The surface this nanobody covers is mostly one face of the C-terminal helix of a DUF465 domain-containing protein from Roseovarius, plus a nearby loop. It mixes charged side chains with a hydrophobic patch built around methionines. All structures and binding outcomes here are computed predictions, not measurements.

Target sequence: MSQLPKEFYDEFPDHADQIKKLEAENPDFRAKALRYHELQRAAHRAEMDEEPQSQEADVEMMKERDTMRDELMRHIMI

Starting nanobody: QVQLVESGGGLVQAGGSLRLSCAASGSISGIKFSGWYRQAPGKQRELVAAINSGGSTEYADSVKGRFTLSRDNAKNTVYLQMNSLKPEDTAVYYCNVAKEGDYWGQGTQVTVSS

Numbering runs sequentially along each chain, without an antibody scheme. At the start, the binder's CDR1 lies against target Arg74, Met77 and Ile78, CDR2 covers His15, Arg69, Met73 and Met77, and CDR3 makes polar contacts with Arg74. The framework holds the earlier part of the helix. Each candidate is built from, and compared with, the best design so far, called the parent.

The first candidate is N52R in CDR2, and predicted affinity falls sharply. In the parent, Asn52 rests against target Met77 and hydrogen bonds to its backbone. With arginine, no reliable bound arrangement emerges. A long, charged side chain probably cannot reproduce that short-range bond.

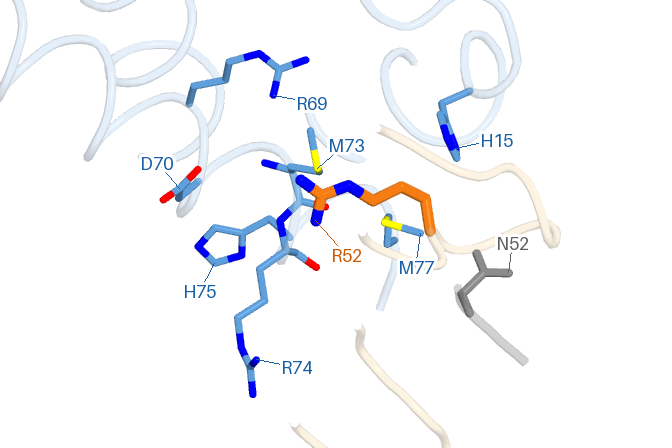
N52R overlaid on the parent's pose, with the old side chain gray, the new one orange, and target residues including Met73, Arg74 and Met77 blue. These views use one predicted model apiece and draw its polar contacts as dashes; the text counts only contacts that most of the models share.

F33D/T57E brings a large drop in predicted affinity. Binder Phe33, in CDR1, lies against target Arg74, Met77 and Ile78, while Thr57 in CDR2 only grazes Met77. The mutant cannot be placed with confidence. Burying a carboxylate on a greasy patch is a plausible cost, but the two mutations are not tested separately.

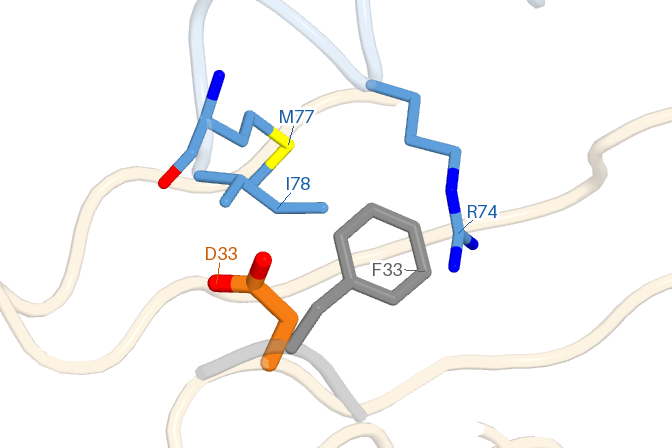
F33D overlaid on the parent's pose beside target Arg74, Met77 and Ile78.

With F33L, predicted affinity rises. Leucine keeps the ring's contacts with target Arg74, Met77 and Ile78. Elsewhere, binder Tyr37 gains a hydrogen bond to Arg74, while binder Ala50 loses its packing against Met77. A smaller hydrophobe may let the helix settle differently while still covering the patch. This candidate becomes the parent.

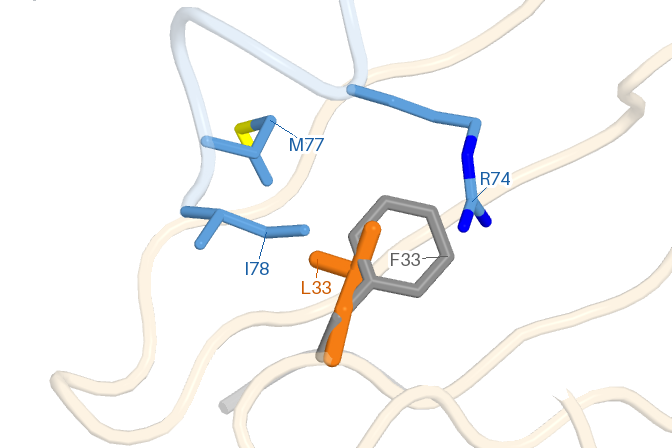
F33L beside target Arg74, Met77 and Ile78.

L33N, at the same position, lowers predicted affinity steeply. Leucine's packing against target Arg74, Met77 and Ile78 gives way to an uncertain binding mode. Asparagine is close to leucine in size, so polarity is the likely problem: an amide is costly to strip of water unless it finds hydrogen-bond partners.

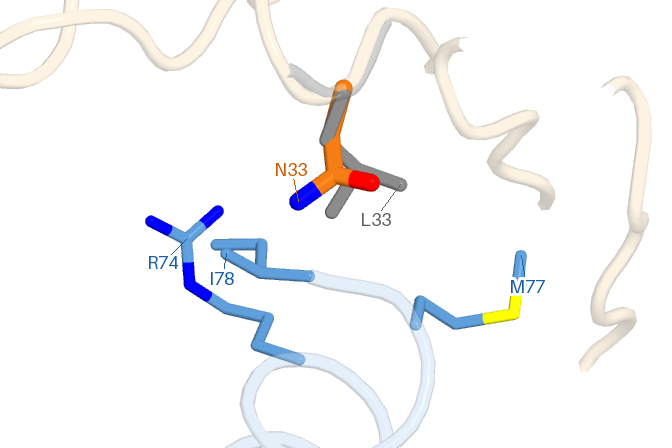
L33N superimposed on the parent's pose, with target Arg74, Met77 and Ile78.

Next is N52A, for which predicted affinity falls far below the parent's. Alanine has no side-chain donor to replace the bond to the backbone of target Met77, and no convincing complex forms. Since shrinking this residue hurts too, excess bulk alone seems not to explain the position's sensitivity.

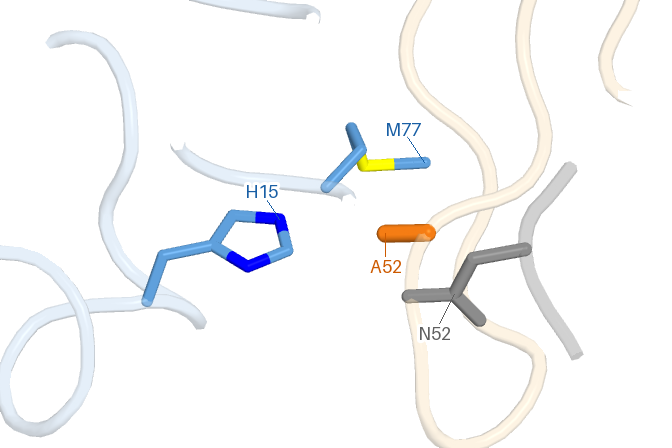
N52A on the parent's pose, near target His15 and Met77.

The charge reversal E58R cuts predicted affinity heavily. Glu58, in CDR2, hydrogen bonds to target His15 and lies against His15, Met73 and Met77. The arginine version has no dependable placement. Its bulky cationic tip cannot accept a hydrogen bond and may fit poorly between helix and loop.

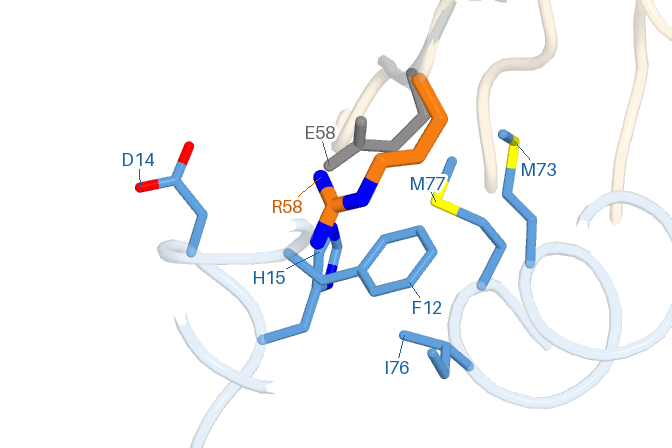
E58R on the parent's pose, among target Phe12, Asp14, His15, Met73 and Met77.

N52Y puts an aromatic ring in CDR2, and predicted affinity plunges. The complex is too uncertain to read new contacts from. Tyrosine can donate a hydrogen bond, but its hydroxyl probably sits too far out to meet the backbone of target Met77 as asparagine does.

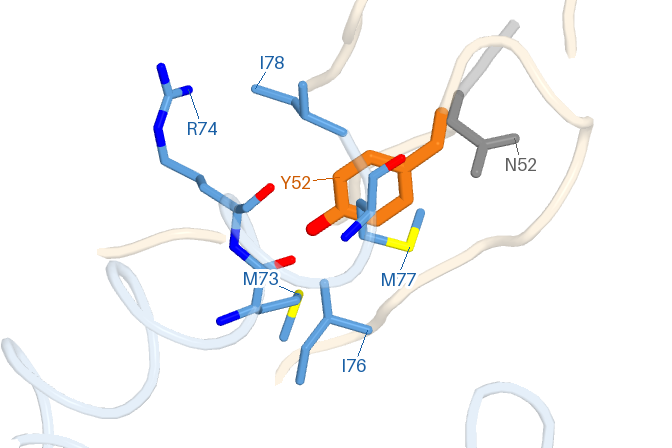
N52Y overlaid on the parent's pose by target Ile76, Met77 and Ile78.

For S56D/Y59S, predicted affinity also falls a long way. Both CDR2 residues are peripheral in the parent: Ser56 brushes target His15 and Met77, and Tyr59 brushes target Arg69 and Met73. These light contacts do not explain why the mutant lacks a well-defined pose, and neither mutation can be singled out.

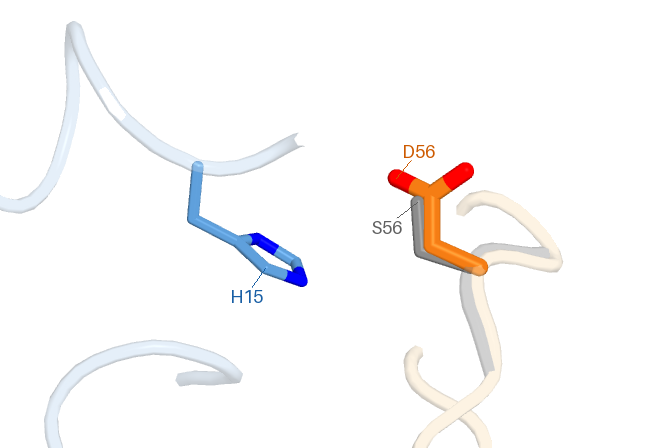
S56D on the parent's pose, next to target His15.

D102E in CDR3 leaves predicted affinity essentially unchanged. Glutamate preserves the salt bridge to target Arg74 and adds packing against it, but binder Tyr37 loses its hydrogen bond to that arginine. The gain and loss may cancel, and the parent keeps Asp102.

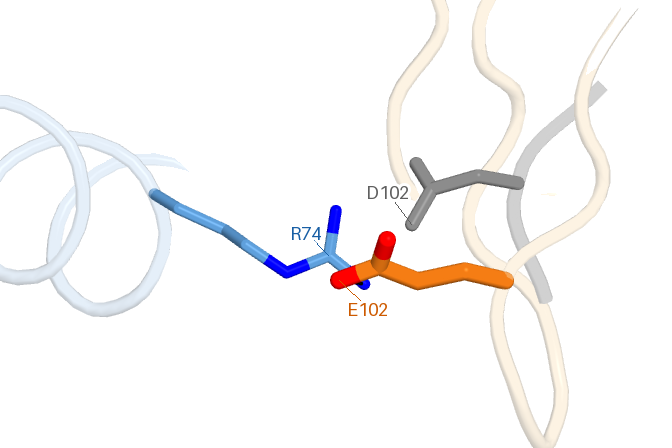
D102E beside target Arg74.

Predicted affinity rises with A50I/A98V. In CDR2, Ala50 hardly reaches target Met77, whereas isoleucine presses against both Met73 and Met77. In CDR3, position 98 only skims target Arg74 and Ile78 before and after. Filling the space over the methionines is the likelier explanation, although neither mutation is isolated. Both carry forward into the new parent, where binder Glu58 now sits near the like-charged target Asp14.

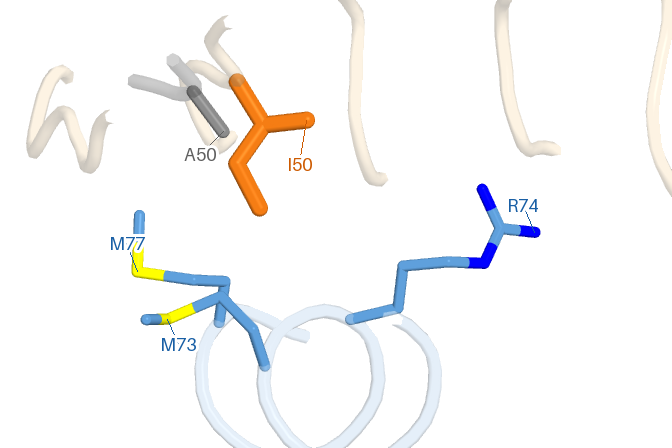
A50I with target Met73, Arg74 and Met77.

E58M raises predicted affinity further. Methionine gives up the hydrogen bond to target His15, keeps the packing against His15, Met73 and Met77, and also reaches Phe12. The close approach of negative charges at target Asp14 disappears. Taken with the arginine result, this suggests that the site prefers a flexible nonpolar chain to either charge. Met58 joins the parent.

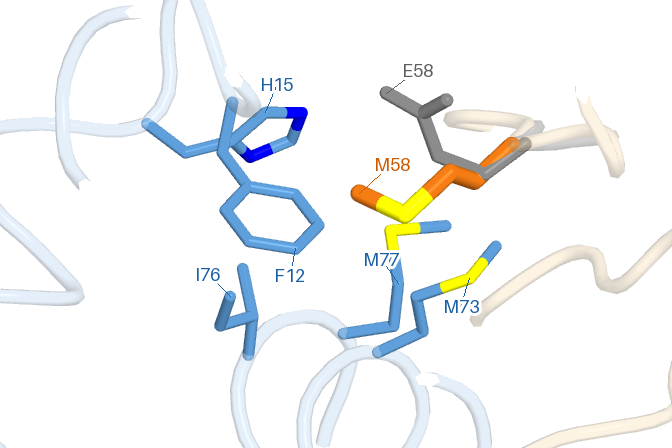
E58M among target Phe12, His15, Met73, Ile76 and Met77.

With N52I/T57I, predicted affinity drops severely. Isoleucine cannot make binder Asn52's bond to the backbone of target Met77, while binder Thr57 has only a glancing contact with Met77 to lose. No trustworthy pose results. This fits the other replacements of Asn52, though T57I may contribute.

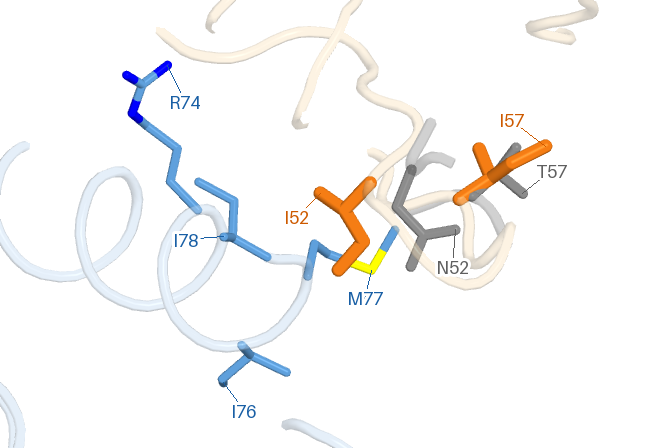
N52I/T57I superimposed on the parent's pose, with target Arg74, Ile76, Met77 and Ile78.

Predicted affinity holds roughly level for K99L. Neither lysine nor leucine at this CDR3 position makes a persistent contact with the target, so the added hydrophobicity presumably has nothing to cover. The parent retains Lys99.

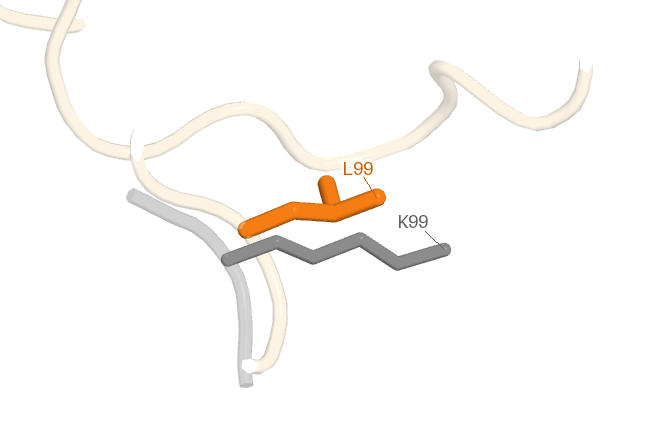
K99L, with no target residue close enough to draw.

L33S/D102N makes predicted affinity fall sharply. Where leucine covers target Arg74, Met77 and Ile78, serine merely grazes Met77, and binder Asn102 loses the salt bridge to Arg74. The binder also seems to shift: its Gln44 lets go of target Lys63, and its Ile50 leaves target Met73. Near target Arg69, binder Tyr59 gains a backbone hydrogen bond, but binder Lys64 brings a like charge close. Either mutation could account for much of the loss.

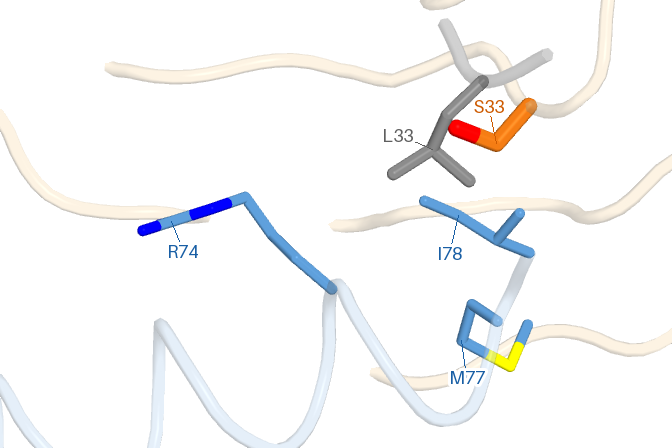
L33S beside target Arg74, Met77 and Ile78.

L33F restores the starting residue, and predicted affinity falls far below the parent's. Phenylalanine touches target Arg74, Met77 and Ile78 just as leucine does, and the only new feature is binder Lys64 approaching the like-charged target Arg69. The contacts do not readily explain so large a fall. Perhaps the ring fits less well now that binder positions 50 and 98 are bulkier.

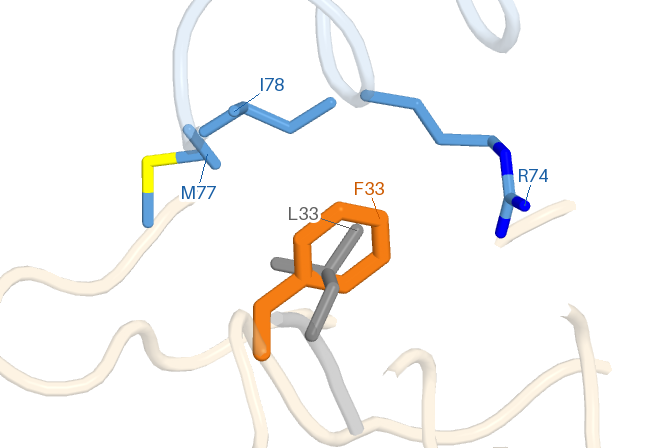
L33F with target Arg74, Met77 and Ile78.

With I50L/I51D, predicted affinity falls, though less steeply. Leucine keeps isoleucine's contacts with target Met73 and Met77 and adds Arg74, while binder position 51 still only skims Met77. Binder Ser56 gains packing against Met77, but binder Asp61 comes near the like-charged target Glu11. That repulsion could be the cost, as could a charge at position 51, which usually faces a nanobody's core. Leucine's own effect remains unknown.

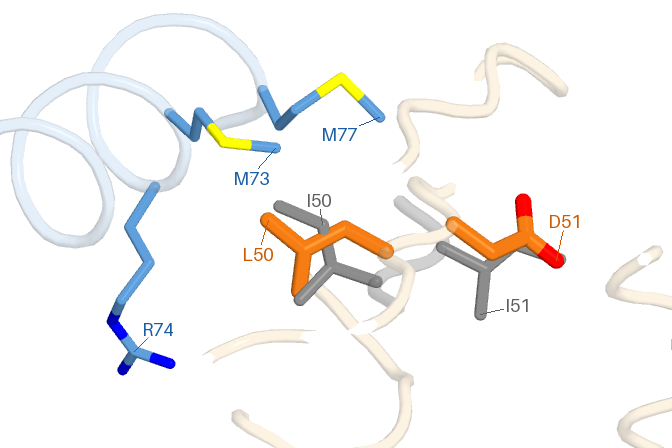
I50L/I51D near target Met73, Arg74 and Met77.

The best design overall is F33L/A50I/E58M/A98V, with a confidently modelled interface and predicted affinity far above that of the start.

Final sequence: QVQLVESGGGLVQAGGSLRLSCAASGSISGIKLSGWYRQAPGKQRELVAIINSGGSTMYADSVKGRFTLSRDNAKNTVYLQMNSLKPEDTAVYYCNVVKEGDYWGQGTQVTVSS

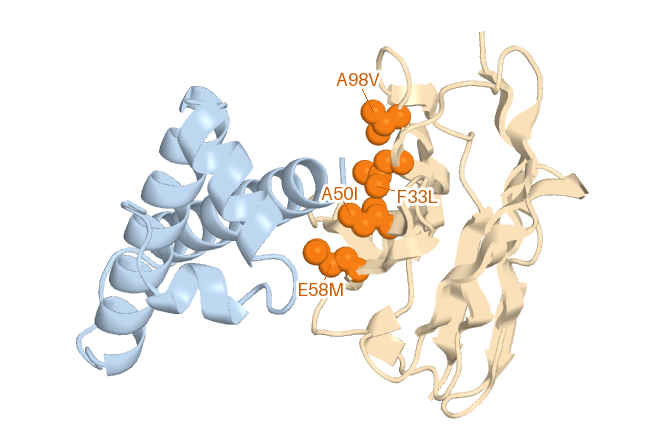
The final complex, with the target pale blue, the binder pale orange, and side chains that differ from the start as orange spheres.

The predictions favor a binder that covers target Met73, Met77 and Ile78 with well-fitted nonpolar side chains. On this scaffold, that means leucine at 33, methionine at 58 reaching toward target Phe12, and isoleucine at 50, whose benefit is seen only together with valine at 98.

They also favor keeping the polar contacts around that patch. Binder Asn52 bonds to the backbone of target Met77, and no replacement tried is tolerated. Target Arg74 pairs with an acid at binder position 102, either aspartate or glutamate, and in the final design also bonds to binder Tyr37 and Asn96. Other contacts persist but are untested by mutation: binder Lys32 with target Ile78, binder Gln44 with target Lys63 and Thr67, binder Leu47 with target Asp70 and Met73, and binder Asp61 with target Arg69.

On the binder, the predictions argue against a polar or aromatic residue at 33, arginine at 58, and replacing Asn52. New acids along CDR2 also deserve caution, since predicted affinity falls for every candidate with one at 51, 56 or 57, although each carries a second mutation.